# A helical minibinder against PaaZ, one substitution at a time

The starting design was a helical minibinder of 68 residues, modelled against a patch of strands and loops on the bacterial bifunctional protein PaaZ. Its first helix made most of the contact, while its third helix rested against a loop alongside.

The target sequence, which may represent a single domain of PaaZ: MRRYFEDFEVGETWTSKTISLSEADIIRFAGEYDPQPMHTDPEAAAKGRFGSLIASGWQLAALTMRLFVEAGGYGETPMVGLGIDELRWRRPVKPGDQLTVTREVVEASRHEKRPEYGRIRTKVTMTNQDGETVMTYTSLGQVPARNAG

The starting binder sequence: NELLHQAKILYVQVKQMHKQGNVPKKGLERFKKMYEELKAEVKKNPDPDDKKLKKMLEEMIKFRKKLQ

Co-folded model of the target and the binder:
């Protein structure tokens, strides 16, 4: 379904299926994008600060988009991502942790100069099997309005 | 209260697991009861470091694990 700016409601939420990252998943991503030993070498990581291999924070951020898109994402809605604010990695993620992502619209505002567009701020939260928050950020998107206001 | 926030996160997760067919309705209803009991206890005793509240949250975490 195609949505317009006016169709978004502050407070609406979406929650992903629960997934986990294998050790191989973590090593593969980190080998390409964040090849620090704590993300690529289980033996070195076991001796380190976290006592175990942990996922790159960048992998966690990327995973939030994969989960959303695979579930249908915005579909036909022409949302354009403009940025991400206040990305925080709050807790490490180990192989086998059960991760869930929730998206919540926290702000919807019409574009001041181009009222045929609206801007949507979405808080994205990743949580683990213990109900702990492992990562948060707020995305900013822009989408056509149905009416110029 | 951090404990209530954490419990709410678990409840959202279990509701989604049920929607996806991974948790039967009876499991969801039992988990909802656990959440409502913790929420009620927070009203009586809002201290986030309270031992009783922490124990109730630990039981919710254990039950969620059994649902996997």
């Amino acid at each position: 379904m195609r949505r317009y700016f006016e169709d978004f409601e502050v407070g609406e939420t979406w929650t992903s299926k629960t997934i986990s990252l294998s050790e191989a998943d973590i090593i593969r991503f980190a080998g390409e994008y964040d090849p620090q030993p704590m993300h690529t070498d289980p033996e070195a990581a076991a001796k380190g600060r976290f006592g175990s291999l942990i996922a790159s924070g960048w992998q966690l951020a990327a995973l939030t988009m994969r989960l959303f898109v695979e579930a249908g994402g915005y579909g036909e809605t022409p949302m354009v991502g403009l940025g991400i604010d206040e990305l925080r990695w709050r807790r490490p993620v180990k192989p086998g942790d059960q991760l869930t992502v929730t998206r919540e619209v926290v702000e919807a505002s019409r574009h001041e100069k181009r009222p045929e567009y609206g801007r949507i701020r979405t808080k994205v939260t990743m949580t683990n099997q213990d109900g702990e928050t492992v990562m948060t950020y707020t995305s900013l998107g822009q989408v056509p309005a149905r009416n110029a206001g | 209260n951090e404990l209530l926030h954490q419990a709410k996160i678990l409840y959202v997760q279990v509701k989604q697991m049920h929607k996806q067919g991974n948790v039967p309705k009876k499991g969801l209803e039992r988990f909802k009861k656990m959440y409502e009991e913790l929420k009620a206890e927070v009203k009586k005793n809002p201290d986030p470091d309270d031992k009783k509240l922490k124990k109730m949250l630990e039981e919710m975490i254990k039950f969620r694990k059994k649902l996997q």

Much of the interface centred on the target loop running from Asn128 to Thr133. On helix 1 of the binder, Gln6 hydrogen-bonded to the backbone of target Asp130 and lay against Gly131. Binder Ile9 covered target Thr127 and Gly131, and binder Leu10 sat on target Asp130 and Gly131. A turn further along, binder Gln13 leaned on target Thr100 and formed hydrogen bonds with Thr127 and the backbone of Asn128.

Helix 1 also met an earlier stretch of the target chain. Binder Val12 and Gln16 rested on target Thr15, with Gln16 hydrogen-bonding to its backbone, and binder Gln20 reached target Lys17. From helix 3, binder Ile61 and Arg64 touched target Asp130 and Gln129, respectively.

Nothing here was measured: the structures and the effect of every substitution were computed predictions. Each mutant was compared with the template, meaning the best design up to that point, which at first was the starting design.

## p.Gln68Tyr

Replacing the binder's last residue, Gln68, with tyrosine lowered predicted affinity. The glutamine sat in the tail beyond helix 3 and only grazed target Gln98. The mutant could not be placed on the target with confidence, so there were no reliable tyrosine contacts to compare. An aromatic ring may have been awkward beside this polar patch, but such a faint original contact did little to explain the result. The starting design remained the template.

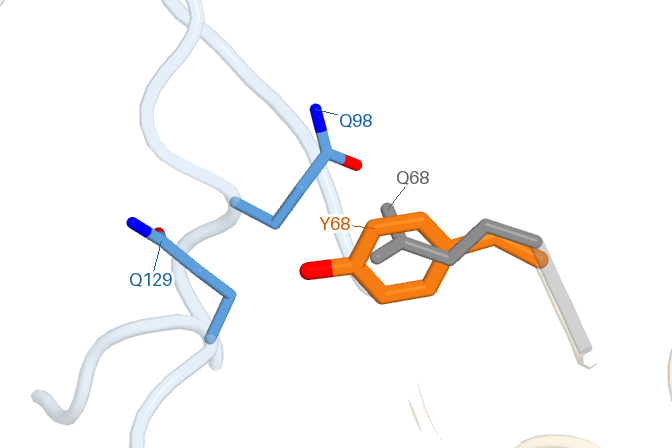
The p.Gln68Tyr mutant laid onto the template's pose, with the old side chain in gray, the new one in orange, and target Gln98 and Gln129 in blue. Here and below, any dashes link polar atoms that lie close in one sampled model; some don't hold up in repeat predictions, and the text doesn't count them.

## p.Gln6Leu

Leucine in place of Gln6, on binder helix 1, gave a predicted loss. Glutamine had lain against target Gly131 while hydrogen-bonding to the backbone of Asp130, and the mutant had no dependable binding pose. Leucine is similar in bulk, but its side chain cannot form hydrogen bonds, which suggested that filling the space beside this loop was not enough. The substitution was dropped.

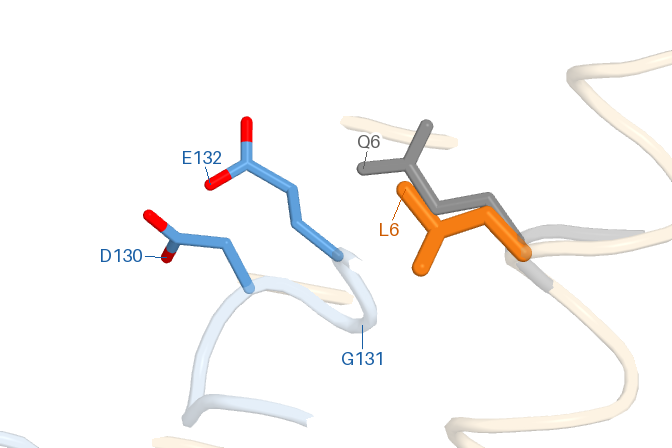
The p.Gln6Leu mutant overlaid on the template's pose, beside target Asp130, Gly131 and Glu132.

## p.Leu10Ala

Trimming binder Leu10 to alanine was expected to reduce affinity. From helix 1, the leucine had covered target Asp130 and Gly131, and without it the binder's placement became uncertain. Because glycine has no side chain, it leaves the backbone open for a partner to lie against. Alanine's methyl group was probably too short to cover that surface, and the template kept its leucine.

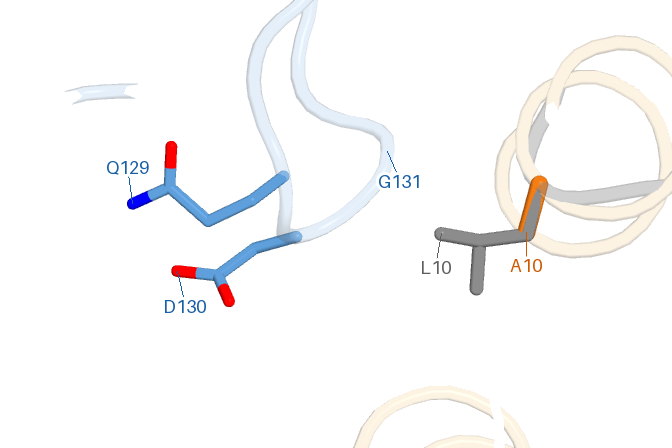
The p.Leu10Ala mutant superimposed on the template's pose, with target Gln129, Asp130 and Gly131.

## p.Val12Met

With methionine replacing binder Val12, predicted affinity was essentially unchanged. Valine had rested on target Thr15, whereas the longer, more flexible methionine only brushed Thr102, another strand residue of the target. Elsewhere, binder Gln68 settled against target Gln98. These small shifts may have cancelled out, or this spot on helix 1 may simply have been tolerant. With no advantage to the mutant, valine stayed.

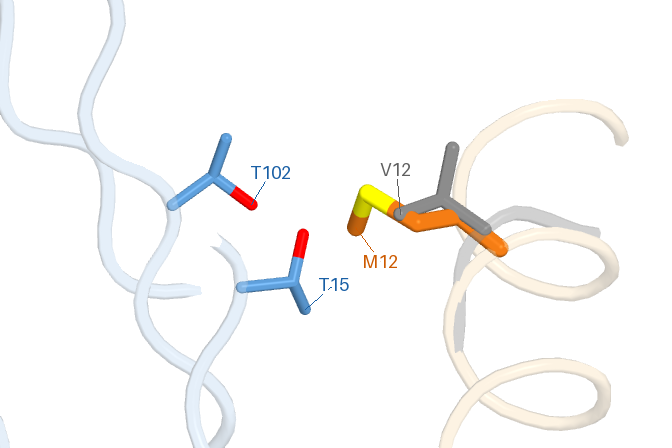
A close-up of p.Val12Met with target Thr15 and Thr102.

## p.Arg64Glu

Predicted affinity was lower when Arg64, on binder helix 3, became glutamate. The arginine had lain along target Gln129, while the mutant yielded no trustworthy arrangement of the complex. This substitution shortened the side chain and reversed its charge near a target loop that carries the acidic Asp130 and Glu132. Either lost reach or repulsion could have been responsible, and this mutant could not separate them. Arg64 was retained.

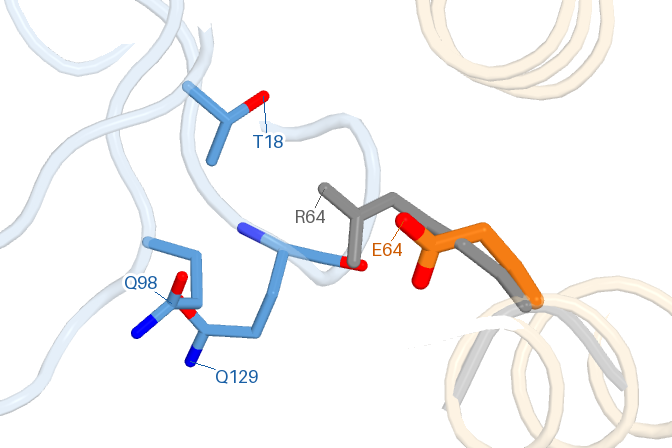
The p.Arg64Glu mutant laid onto the template's pose, near target Thr18, Gln98 and Gln129.

## p.Ile9Val

Changing binder Ile9 to valine brought a predicted loss. The isoleucine had spanned target Thr127, on a strand, and Gly131, in the adjoining loop. Valine keeps the branched, hydrophobic character but is one carbon smaller, so it may have fallen short of bridging them. The mutant's pose was too uncertain to confirm that reading, and the template did not change.

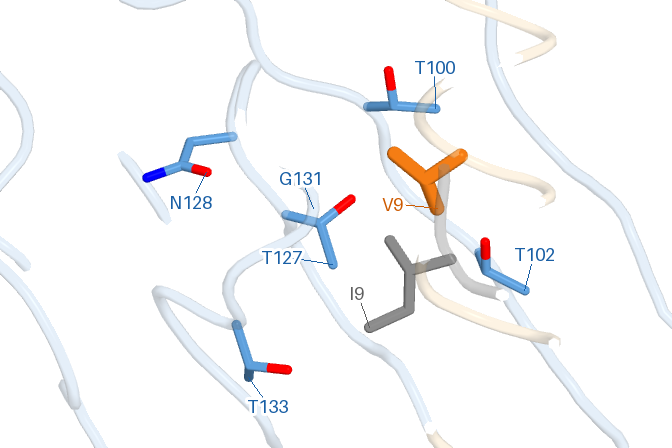
The p.Ile9Val substitution among target Thr100, Thr102, Thr127, Asn128, Gly131 and Thr133.

## p.His5Glu

Changing binder His5 to glutamate brought a predicted gain. The histidine, near the start of helix 1, had made only glancing contact with target Thr133, and the glutamate found no consistent partner on the target. Direct contacts therefore did not explain the improvement. Glutamate is generally comfortable near the beginning of a helix, so an effect on the binder itself was possible, though unproven. This mutant became the template.

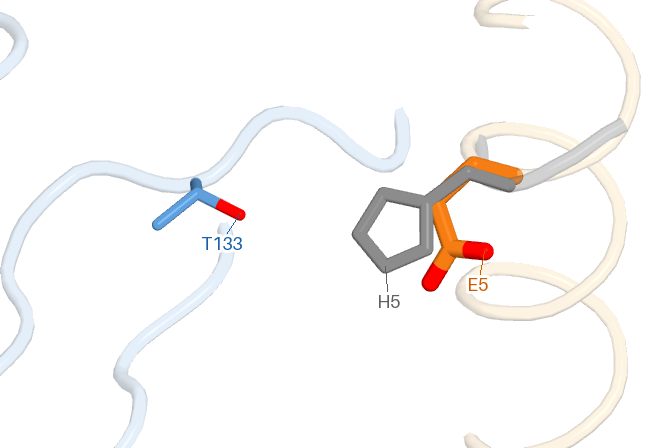
A close-up of p.His5Glu beside target Thr133.

## p.Gln68Leu

Leucine at the binder's terminal position, in place of Gln68, was expected to reduce affinity sharply. The glutamine had only skimmed target Gln98, and the mutant could not be positioned reliably. Tyrosine and leucine had now both fared worse than glutamine, which hinted that a flexible polar amide suited this end of the chain better than a more hydrophobic group. The contacts did not account for the size of the loss. The template kept Gln68.

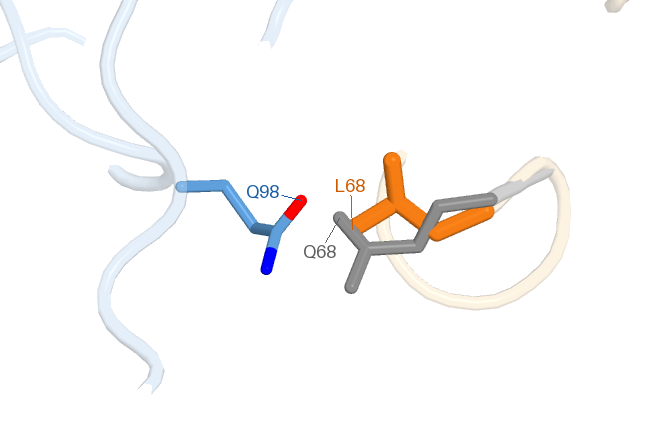
The p.Gln68Leu mutant overlaid on the template's pose, next to target Gln98.

## p.Gln20Glu

Predicted affinity was higher when binder Gln20 became glutamate. Old and new side chains both rested against target Lys17, while a turn earlier on helix 1, binder Gln16 lost its hydrogen bond to the backbone of target Thr15.

Glutamate has nearly the same shape as glutamine but carries a negative charge. Attraction to the positive lysine was thus a plausible explanation, although the model showed no salt bridge between them. Whatever the lost hydrogen bond had contributed, the mutant came out ahead, and Glu20 joined Glu5 in the template.

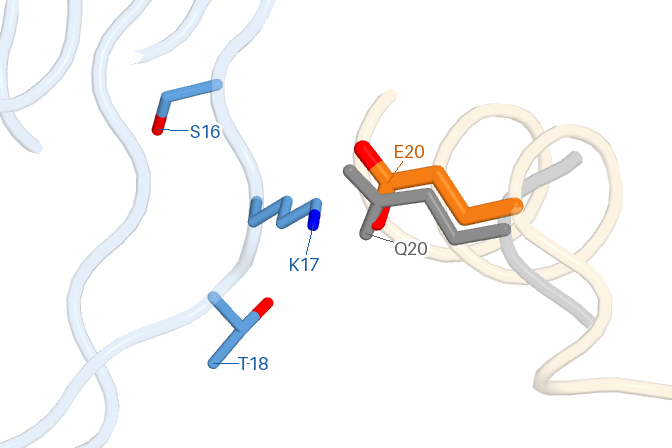
The p.Gln20Glu substitution alongside target Ser16, Lys17 and Thr18.

## p.Gln6Arg

Arginine in place of binder Gln6 was expected to enhance affinity. It preserved what glutamine had done, hydrogen-bonding to the backbone of target Asp130 and lying against Gly131, and it added a salt bridge to target Glu132. Meanwhile, a salt bridge that the template had shown between binder Lys65 and target Asp130 disappeared.

Arginine's long side chain ends in a positively charged group rich in hydrogen-bond donors. It probably suited this site because it could serve the loop's backbone and complement its negative charge at once. Arg6 was carried forward with Glu5 and Glu20.

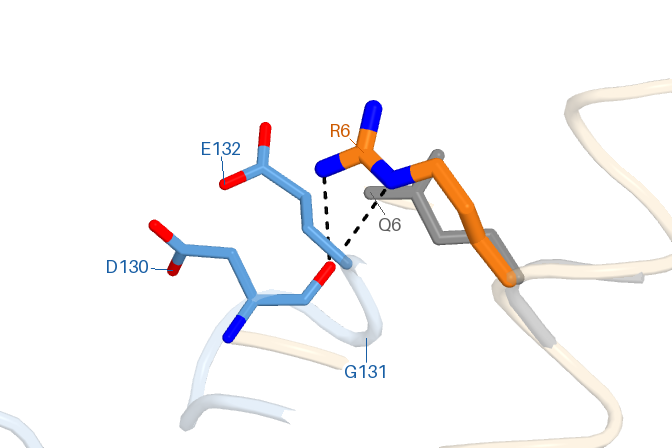
A close-up of p.Gln6Arg with target Asp130, Gly131 and Glu132.

## p.Arg6Thr

Exchanging the binder's new Arg6 for threonine produced a large predicted loss. Arginine had engaged target Asp130, Gly131 and Glu132, whereas the threonine mutant had no well-defined pose. Threonine can form hydrogen bonds, but its hydroxyl sits close to the backbone, it has no charge, and its branched shape is less favorable in a helix. Polarity without reach appeared insufficient here, and Arg6 stayed.

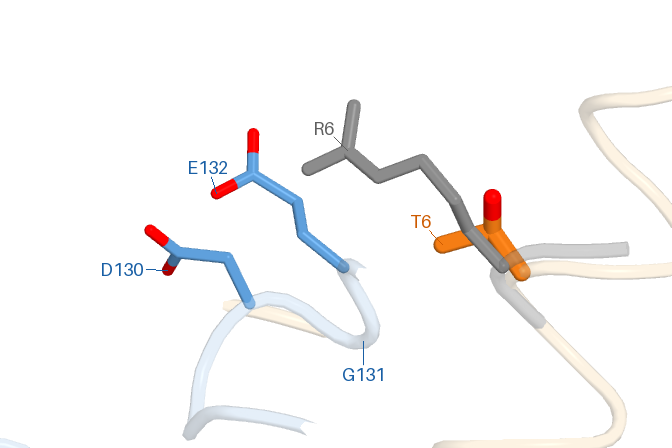
The p.Arg6Thr substitution facing target Asp130, Gly131 and Glu132.

## p.Gln13Phe

Predicted affinity fell steeply when binder Gln13 became phenylalanine. The glutamine had occupied the middle of the interface, against target Thr100 and hydrogen-bonded to Thr127 and the backbone of Asn128. No convincing placement emerged for the mutant. A phenyl ring cannot replace those hydrogen bonds, and its rigid bulk may also have crowded the site or covered polar groups without satisfying them. The substitution was set aside.

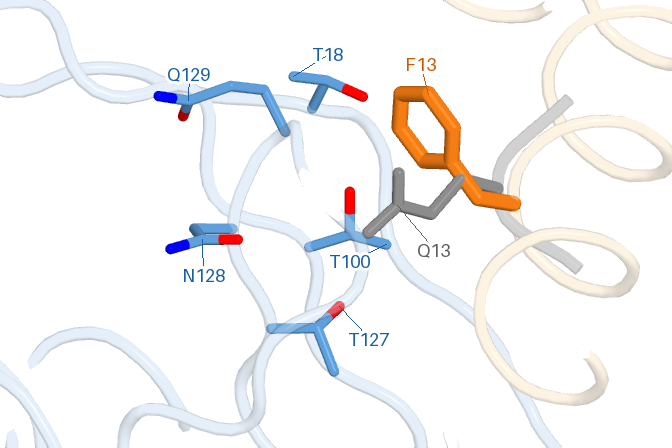
The p.Gln13Phe substitution among target Thr18, Thr100, Thr127, Asn128 and Gln129.

## p.Arg6Leu

With leucine replacing binder Arg6, predicted affinity was much lower. The mutant's position on the target was unresolved, but a hydrocarbon side chain could supply neither arginine's hydrogen bond to the backbone of target Asp130 nor its salt bridge to Glu132. Leucine had already fared worse than glutamine here, and the steeper drop from arginine was consistent with there being more to lose. The template held on to Arg6.

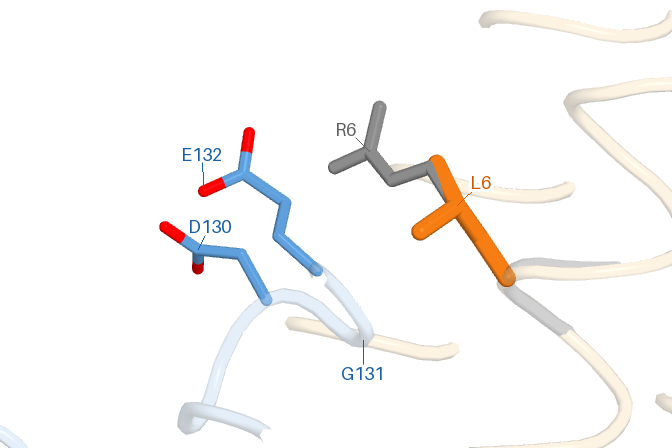
The p.Arg6Leu mutant superimposed on the template's pose, with target Asp130, Gly131 and Glu132.

## p.Ile9His

Histidine in place of binder Ile9 raised predicted affinity. Its ring covered target Thr127 and Gly131, as isoleucine had, and also formed a hydrogen bond to the backbone of Gly131. At the far end of the binder, Gln68 no longer packed against target Gln98.

Taken with the valine mutant, this suggested that position 9 needed enough size to span strand and loop, and that it benefited further from a polar atom able to meet the exposed backbone. His9 entered the template alongside Glu5, Arg6 and Glu20.

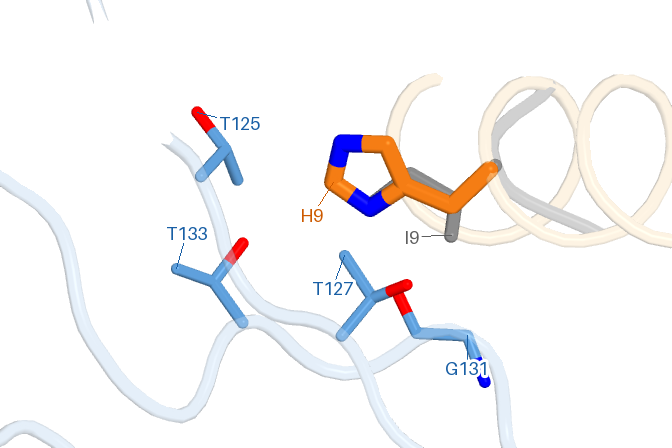
A close-up of p.Ile9His with target Thr125, Thr127, Gly131 and Thr133.

## p.Gln13Gly

Replacing binder Gln13 with glycine was expected to reduce affinity greatly. The contact with target Thr100 vanished, along with the hydrogen bonds to Thr127 and the Asn128 backbone, leaving only a marginal approach to target Thr18. Glycine's flexibility may also have loosened helix 1. Since a bulky ring and an absent side chain both did so poorly, the likeliest common cause was the loss of glutamine's well-placed amide. Gln13 remained in the template.

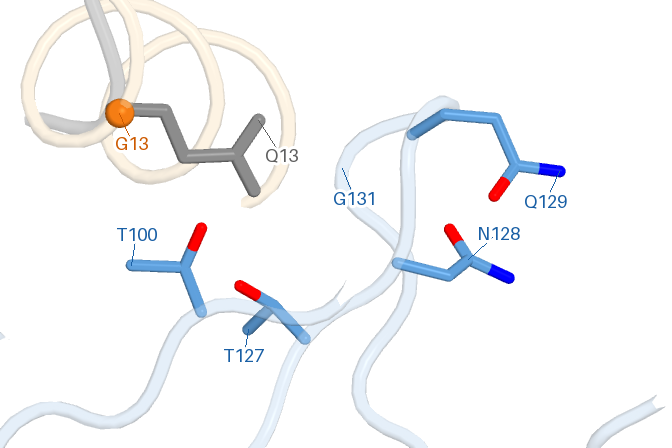
The p.Gln13Gly substitution with target Thr100, Thr127, Asn128, Gln129 and Gly131.

## p.Arg64Met

Methionine in place of binder Arg64 led to a predicted loss. Where arginine had rested on target Gln129, methionine made no lasting contact, and the template's hydrogen bond between binder Gln68 and target Gln98 was lost too. Because methionine is neutral, repulsion of the kind proposed for glutamate could not explain every loss at this position. A fairly long, flexible side chain seemed inadequate without arginine's charged tip, and the template was left as it was.

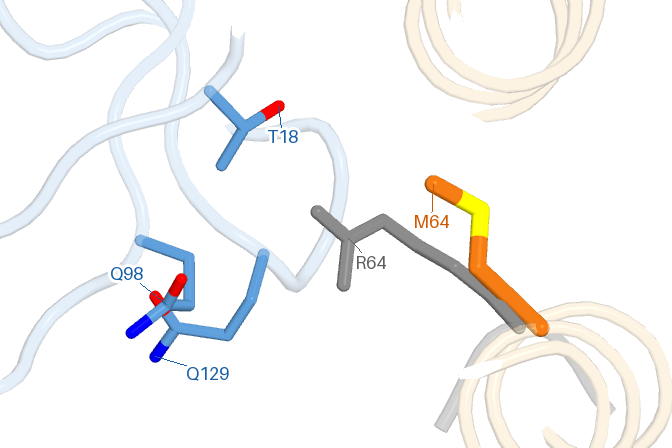
A close-up of p.Arg64Met near target Thr18, Gln98 and Gln129.

## p.Glu5Asn

Switching binder Glu5 to asparagine left predicted affinity about level. In this template the glutamate lightly brushed target Thr133, and the asparagine had no persistent contact. Asparagine is neutral and generally less inclined to form helices, so the tie argued against either charge or helix preference as the full explanation for glutamate's earlier gain. Removing histidine may have mattered more than what replaced it. Glu5 was kept.

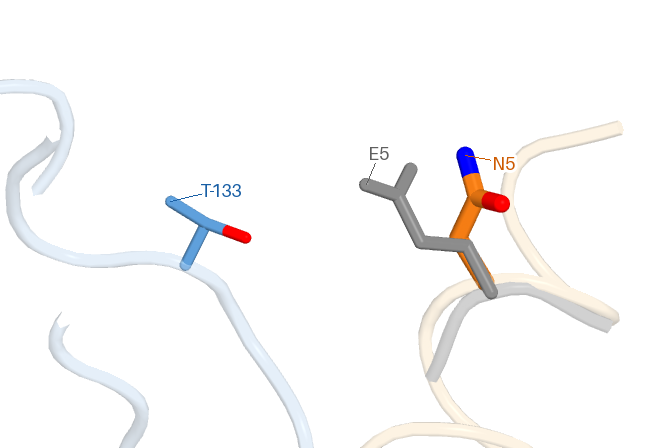
The p.Glu5Asn substitution beside target Thr133.

## p.Arg64Ser

Serine at binder position 64, in place of arginine, lowered predicted affinity. The small side chain scarcely reached target Gln129, against which arginine had packed. Acidic, hydrophobic and small polar replacements had all fallen short, suggesting that arginine's length, its positive charge or the combination helped helix 3 meet this loop. The substitution was not adopted.

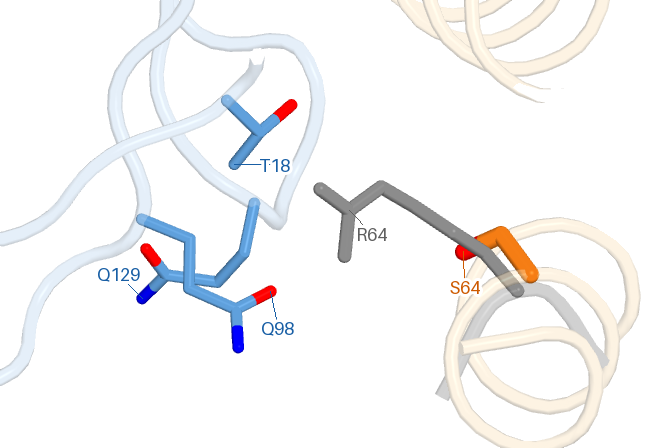
The p.Arg64Ser substitution with target Thr18, Gln98 and Gln129.

## The final design: p.His5Glu + p.Gln6Arg + p.Ile9His + p.Gln20Glu

The best design in the series carried four substitutions, all on helix 1. Its predicted affinity was far higher than that of the starting design, and its interface was modelled with confidence.

Its sequence: NELLERAKHLYVQVKQMHKEGNVPKKGLERFKKMYEELKAEVKKNPDPDDKKLKKMLEEMIKFRKKLQ

In this model, binder Arg6 and His9 hydrogen-bonded to the backbone of target Asp130 and Gly131, respectively, while Leu10 and Gln13 kept their original contacts. Arg6 was seen simply packing against target Glu132, so its salt bridge was not a constant feature. Binder Val12 and Gln16 lay on target Thr15, binder Glu20 met target Lys17, and helix 3 still rested on target Gln129 and Asp130. At the binder's ends, Glu2 formed a salt bridge with target Arg91, and Gln68 hydrogen-bonded to target Gln98.

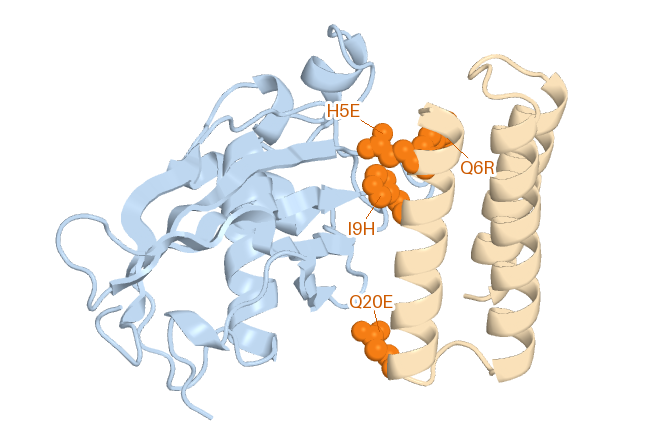
The whole final complex, with the target in pale blue, the binder in pale orange and the side chains that differ from the start as orange spheres.

## What this target wants from a binder

The predictions favored a helix that combined close packing with hydrogen bonds along target Thr127 to Glu132, especially to the loop's backbone. Binder positions 6, 9, 10 and 13 carried that interaction. Position 6 did best with a long hydrogen-bond donor, arginine ahead of glutamine. Position 9 preferred histidine, which both covered the surface and bonded to it. Position 10 favored leucine's bulk over alanine, and position 13 strongly favored glutamine over either replacement tried.

Around that core, the predictions preferred glutamate at binder position 20 beside target Lys17, arginine at 64 against target Gln129, and glutamine at 68 near target Gln98. There was more freedom at position 12, where valine and methionine were comparable, and at position 5, where glutamate outperformed histidine and asparagine did about as well as glutamate.

The changes to avoid, by these predictions, were shortening the side chains at binder positions 6, 9, 10, 13 and 64, and trading the polar groups at 6, 13, 64 and 68 for more hydrophobic ones. On this polar face of PaaZ, the predicted gains that the contacts could explain came from keeping a side chain's existing packing while adding a hydrogen bond or a complementary charge.